User: The site on YajD, a putative HNH nuclease from Listeria, mixes greasy side chains with charged groups and exposed backbone. How can an antibody cover the nonpolar parts while satisfying the polar ones?

Target: MNGSKKRIIENGKSKLVPVGYVTNQRKAFEKERARTESERTKFYKSRTWQKCRYHQLLKEPLCERCLSDGVITQAVIVHHIIDTYTSIGWDKRMDPENLESICFSCHNKETFQKKAPPPN

Starting Fv: VH: EVQLVQSGAEVKKPGSSVKVSCKASGYDFLIFPIHWVRQAPGQGLEWIGEIITSYGLANYNQKFKDRATLTVDKSTSTAYMELSSLRSEDTAVYYCARIKDPGPGGVALGIWGQGTLVTVSS VL: DIQMTQSPSSVSASVGDRVTITCKASQGISSALAWYQQKPGKSPKLLIYAGDNLESGVPSRFSDSGSGTDFTLTISSLQPEDFATYFCQQYYDNRLTFGGGTKVEIK

The two are predicted to dock like this:
């Protein structure tokens, strides 16, 4: 990117814009993220989610990632395999096939690597 | 209401053993590990270990590995900590604890038993 | 093991004072740190976890900051009920470790 301008693709078209330019797609993403963060927070605090989490931990009480490495560690967190920040992950937020039992260590490592906004 | 209720205070002689109980209620005992932590008088907190309640398997702090034994009775939702070959420096309050239900921000020890004073003296 | 070094070991302060307590981890722990308050004869009480999550019923004068290795607990205006011992604790891995504690005393 050269000086104060960058090349982007917006609505299928290439154009040069100032380096500080934010695409209409990026603006829409940030607005939708603010709204959906409230919904996600409400979901994770809900009694419905709490019961789902407890059912998963009873079904799979060991950390699935540690177990794949031959290490036995109790799971304490239910993780969404497809992130609930995505539309597909949100639709599958209660789907048992989208749930994984993990320990603190695995969750902490995962949490560091997930927060890039999607391009669209 | 989630509670951890521990057995009462004990006075022990050096060389003996003590077994402290921790009765859990208000949640499914098998979902969470039970941690054991001790605190000598005027001192900080020291992690002894945790027990995976569903499997009855323990992970120990290496300092205690040869003398501590963590067990569970699943039918009564009770965890036990036994410490053998007691010395005067084992005089402490012994706590059982459980993690707080995970929120979006993490996991910490949010639920503590009331503590059990073990006094080791000749 | 991840060692937690807490300072100072004690603080003498007056009601209304701003108090800061620091905690250093021997390696990066992200934001996986908790702060506990303990009054004499009582079990530890969780105050803050994961950097900015206040436990229910904990006053807003308690806050923390930091990530990685260096963490600070702040009490913005000390109240009579805040005279206690404070501990940090890492939960980054499954082998929990605690700081040595900071006793906050009346000046």
């Amino acid at each position: 990117m050269n000086g104060s301008k960058k090349r982007i693709i917006e609505n299928g078209k290439s154009k040069l814009v100032p380096v500080g330019y934010v695409t209409n797609q990026r603006k829409a993403f940030e607005k939708e993220r603010a709204r959906t963060e409230s919904e996600r927070t409400k979901f994770y605090k809900s009694r419905t989610w709490q019961k789902c989490r407890y059912h998963q931990l009873l079904k799979e009480p060991l950390c699935e990632r540690c177990l794949s490495d031959g290490v036995i560690t109790q799971a304490v967190i239910v993780h969404h395999i497809i992130d609930t920040y995505t539309s597909i992950g949100w639709d599958k937020r209660m789907d048992p096939e989208n749930l994984e039992s993990i320990c603190f260590s695995c969750h902490n490592k995962e949490t560091f690597q997930k927060k890039a906004p999607p391009p669209n | 209401e989630v509670q951890l209720v521990q057995s009462g205070a004990e006075v022990k002689k050096p060389g003996s053993s003590v077994k402290v109980s921790c009765k859990a209620s208000g949640y499914d005992f098998l979902i969470f590990p039970i941690h054991w932590v001790r605190q000598a008088p005027g001192q900080g907190l020291e992690w002894i270990g945790e027990i995976i309640t569903s499997y009855g398997l323990a992970n120990y702090n290496q300092k205690f590995k040869d003398r501590a034994t963590l067990t569970v009775d699943k039918s009564t939702s009770t965890a036990y900590m036994e410490l053998s070959s007691l010395r005067s420096e084992d005089t402490a309050v012994y706590y059982c604890a459980r993690i707080k239900d995970p929120g979006p921000g993490g996991v910490a020890l949010g639920i503590w038993g009331q503590g059990t004073l073990v006094t080791v003296s000749s | 093991d991840i060692q937690m070094t807490q300072s100072p070991s004690s603080v003498s302060a007056s009601v209304g004072d701003r108090v800061t307590i620091t905690c250093k981890a021997s390696q990066g722990i992200s934001s996986a740190l908790a702060w506990y308050q303990q009054k004499p004869g009582k079990s530890p009480k969780l105050l803050i976890y994961a950097g900015d999550n206040l436990e229910s019923g904990v006053p807003s004068r308690f806050s923390d900051s930091g990530s990685g290795t260096d963490f600070t607990l702040t009490i913005s205006s000390l109240q009579p009920e805040d005279f206690a011992t404070y501990f940090c604790q890492q939960y980054y891995d499954n082998r929990l470790t605690f700081g040595g504690g900071t006793k906050v005393e009346i000046k």

Model: At the start, VH meets a target helix around Y54, loops containing L62 and Q74, and a strand at V76, while VL reaches the helix bearing target N108. Numbering is sequential along each chain. All structures and effects on binding here are a prediction model's judgments, with nothing measured.

User: What happens with VH I31W and Y55I?

Model: Predicted affinity falls. VH I31 lies against target Y54, L57 and L58, with its backbone hydrogen-bonded to target Q74, and VH Y55 covers target L62. The variant has no reliable pose. Tryptophan may crowd the helix, or isoleucine may cover the loop poorly.

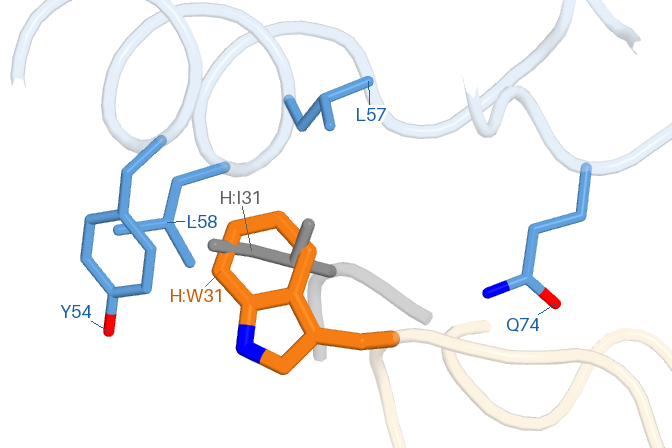
VH I31W, with the old side chain gray, the new one orange and target Y54, L57, L58 and Q74 blue. These views use one predicted model apiece and draw its polar contacts as dashes; the discussion ignores those that don't recur across predictions.

User: And VH L57F and D101K with VL A32Y?

Model: These are predicted to be tolerated, without gain, so the start remains the best design so far. VH F57 and VL Y32 make fuller contact with target I72 and N108, respectively, and VH G103 gains a backbone hydrogen bond with target V76. However, lysine gives up VH D101's salt bridge to target R53 and hydrogen bonds to target Q50 and Y54. Gains and losses may cancel.

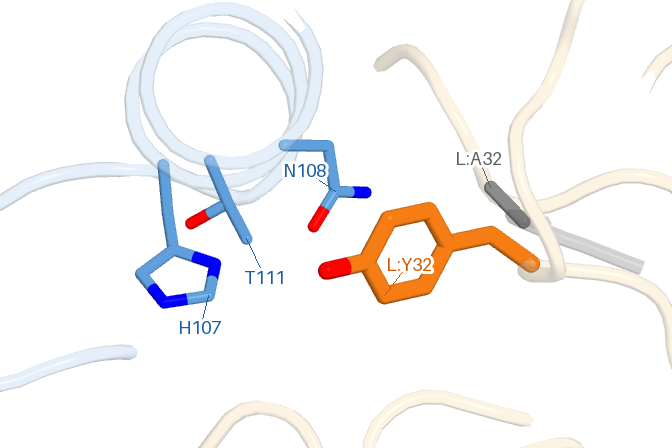
VL A32Y beside target H107, N108 and T111.

User: What about VH I31L and P33N?

Model: The pair is predicted to be damaging. Leucine moves the branch point of a side chain fitted against the target helix, while asparagine replaces a rigid ring resting on target Q74 and V76. The new placement is uncertain, and neither change can be blamed alone.

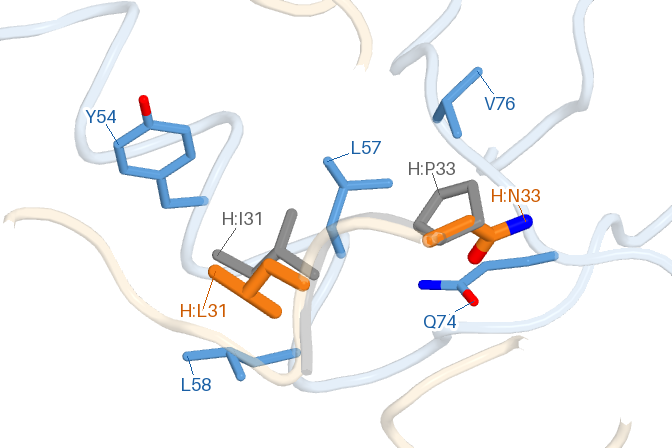
VH I31L and P33N, overlaid on the earlier pose, near target Y54, L57, L58, Q74 and V76.

User: How does VH F32L fare with VL A32V and D93Y?

Model: Predicted affinity drops. VH F32 sets its ring against target Y54, whereas VL A32 and D93 only graze target N108 and S105. Lost aromatic contact or added VL bulk could be responsible, but there is no dependable structure to decide.

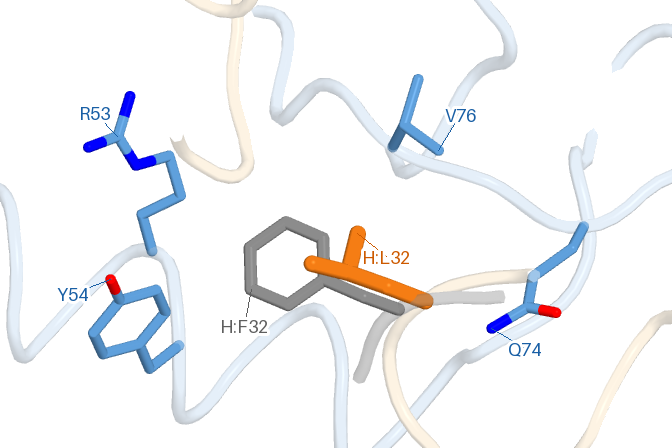
VH F32L among target R53, Y54, Q74 and V76.

User: Suppose VH takes P33N, P102F and V107L.

Model: Predicted affinity holds about level, and the start is kept. VH P102 touches target V76 and I77, while phenylalanine spans target R53, L57 and V76. VH N33 hydrogen-bonds to target Q74, and VH G103 to target V76. Possibly offsetting this, VH 107 leaves target F104, VH I31 leaves target L57, and the backbones of VH L30 and T53 release target Q74.

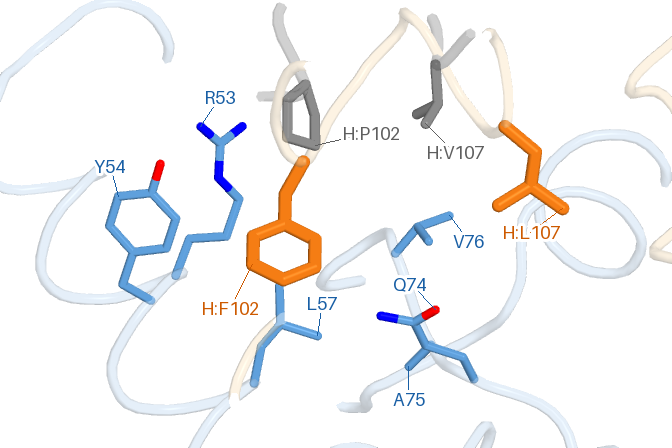
VH P102F and V107L, with the old binder overlaid on the new pose, near target R53, L57 and V76.

User: What of VH P33L with VL Y92N?

Model: This variant is predicted to be damaging. VL Y92 lies against target N108 and hydrogen-bonds to it through the backbone. Asparagine offers less surface there, and leucine at VH 33 may crowd target Q74 and V76. Both ideas are inferences, since the model cannot place the variant securely.

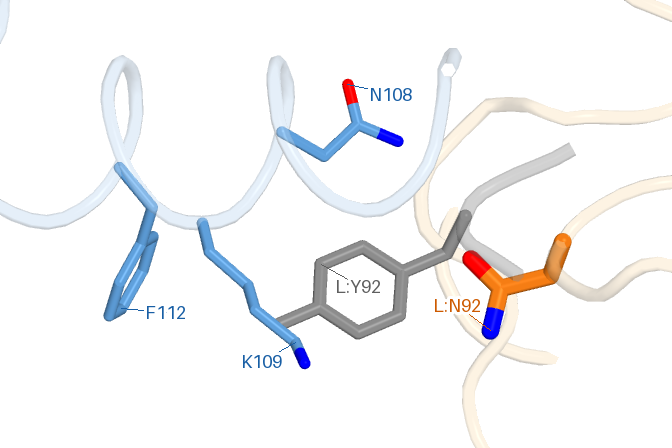
VL Y92N with target N108, K109 and F112.

User: And VH S54G alone?

Model: Predicted affinity falls. The serine sits against target P61, and without it no clear pose emerges. Glycine removes that side chain and may also loosen CDR-H2.

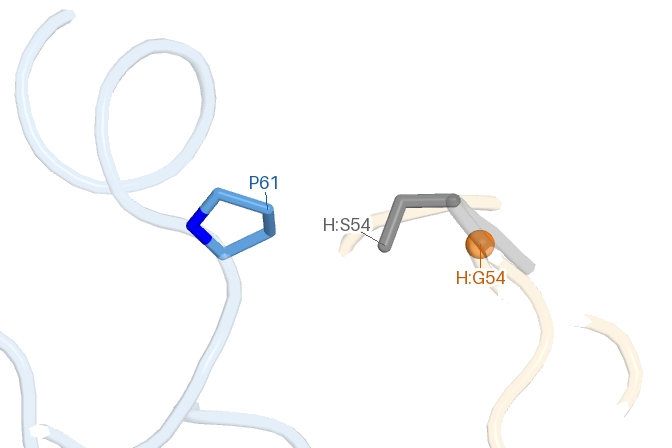
VH S54G next to target P61.

User: What does VH P102I do?

Model: Predicted affinity rises sharply, making this the best design so far. Where proline touches target V76 and I77, isoleucine nestles against target R53, Y54 and L57, and its backbone hydrogen-bonds to that arginine. VH G103 pairs with the backbone of target V76, and VH P104 reaches target I77 and H107, although VH L30 and T53 lose their bonds to target Q74.

A branched nonpolar side chain probably fills the space beside the helix well. The VH G103 bond also appears in both neutral variants, so it seems insufficient by itself. Phenylalanine reaches similar residues, but its companion changes prevent a clean comparison.

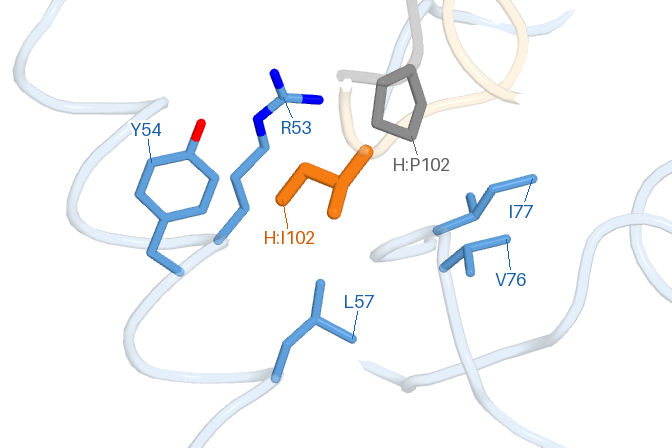
VH P102I amid target R53, Y54, L57, V76 and I77.

User: From there, what about VH G103L?

Model: It is predicted to be severely damaging. The glycine makes the backbone hydrogen bond with target V76, and the leucine variant has no trustworthy pose. So close an approach probably leaves little room for a side chain, or needs backbone angles that favor glycine.

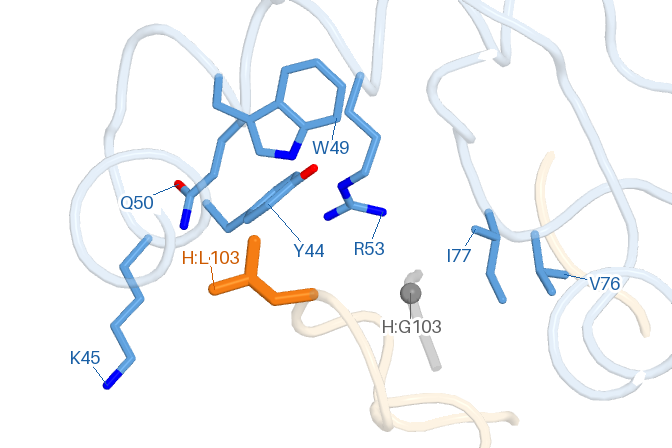
VH G103L near target W49, Q50, R53, V76 and I77.

User: How about VH P33S and V107G with VL S31N?

Model: Together they are predicted to be advantageous, and all three carry forward. VH S33 keeps proline's contact with target Q74, VH G107 largely surrenders valine's contacts with target V76 and F104, and VL 31 has no stable partner either way. VH L57 newly meets target I72, but the contacts do not clearly explain the gain.

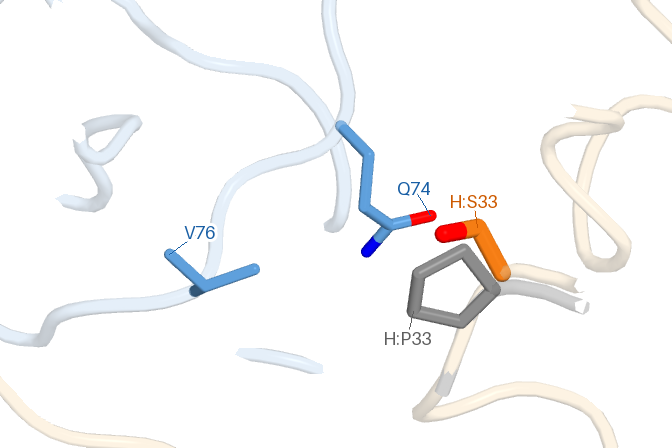
VH P33S beside target Q74 and V76.

User: And VH S33T and Y55W with VL D93N?

Model: Predicted affinity falls steeply. VH S33 adjoins target Q74, VH Y55 covers target P61 and L62, and VL D93 only brushes target S105. Both VH changes add bulk at existing contacts, so crowding is plausible, though the new geometry is unresolved.

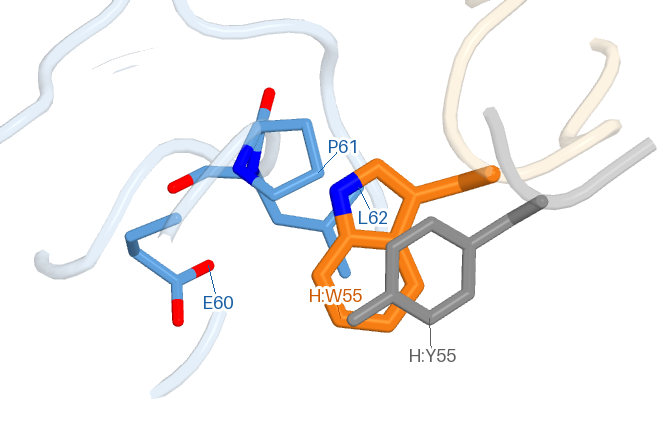
VH Y55W, overlaid on the earlier pose, with target E60, P61 and L62.

User: What follows from VH G107V and VL Y91A?

Model: Predicted affinity rises, and this becomes the best design so far. Neither position makes much contact: VH 107 goes from grazing target F104 to grazing target V76, and VL 91 still skims target F104 but leaves target N108. The neighboring VL Y92, however, settles onto target F104 and S105, trading its backbone hydrogen bond to target N108 for one with the backbone of target S105. VH L57 loses target I72. Removing the ring may let CDR-L3 sit closer, though the restored valine could contribute.

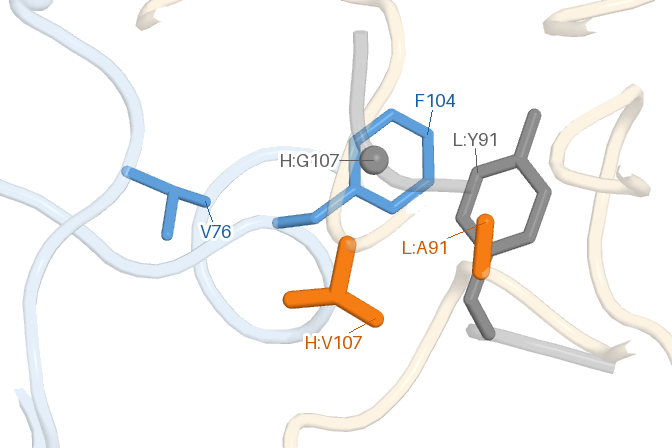
VL Y91A and VH G107V with target V76 and F104.

User: What about VH N59T and VL A91D?

Model: The pair is predicted to be highly damaging. Threonine loses VH N59's hydrogen bond to the backbone of target I72. VL D91, like alanine, hardly reaches target F104, but VL Y92 loses its hold on target F104 and S105. Threonine may be too short, and a carboxylate may be costly in a sheltered spot.

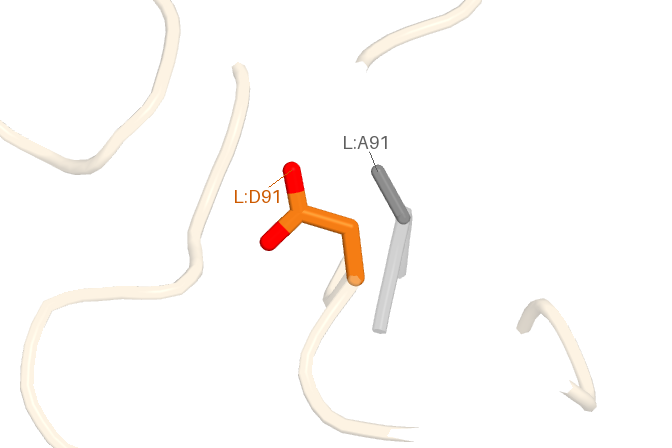
VL A91D, with no target residue near enough to draw.

User: And VH S33T with G106V?

Model: There is a large fall in predicted affinity. VH S33 rests against target Q74, and VH G106 lightly touches target V76 and F104. With no settled pose, crowding or strain from the branched replacements remains a guess. Both variants containing VH S33T fare badly, but neither isolates it.

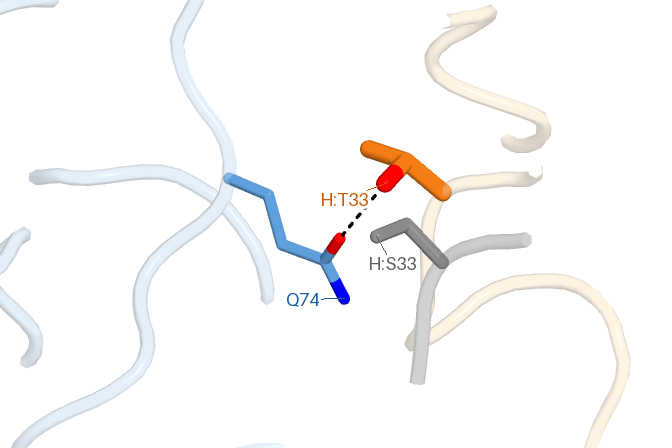
VH S33T next to target Q74.

User: Which design is best overall, and what does this target want?

Model: The best carries VH P33S and P102I with VL S31N and Y91A, and its predicted affinity is far above the start's.

Final Fv: VH: EVQLVQSGAEVKKPGSSVKVSCKASGYDFLIFSIHWVRQAPGQGLEWIGEIITSYGLANYNQKFKDRATLTVDKSTSTAYMELSSLRSEDTAVYYCARIKDIGPGGVALGIWGQGTLVTVSS VL: DIQMTQSPSSVSASVGDRVTITCKASQGISNALAWYQQKPGKSPKLLIYAGDNLESGVPSRFSDSGSGTDFTLTISSLQPEDFATYFCQQAYDNRLTFGGGTKVEIK

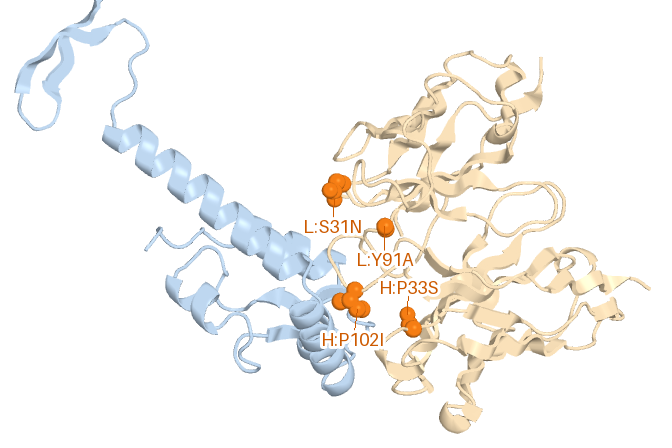
The final complex, with the target pale blue, the binder pale orange and side chains differing from the start as orange spheres.

The predictions favor nonpolar cover for the target helix around Y54, supplied by VH I31, F32 and especially I102, the only individually isolated gain. Alongside, acidic VH D101 pairs with target R53, and glycine at VH 103 bonds to the target strand. The target loops are met by nonpolar VH I52, aromatic VH Y55 and small VH S33 and S54, while VH N59 and VL N94 hydrogen-bond to their backbone. Aromatic VL Y92, beside a small VL A91, covers target F104, S105 and N108.

They argue most directly against bulk at VH 103 and glycine at VH 54. Less certainly, because the changes come in groups, they disfavor replacing VH I31, F32, Y55 or N59 or VL Y92, adding branched side chains at VH 33 or 106, and putting a negative charge at VL 91.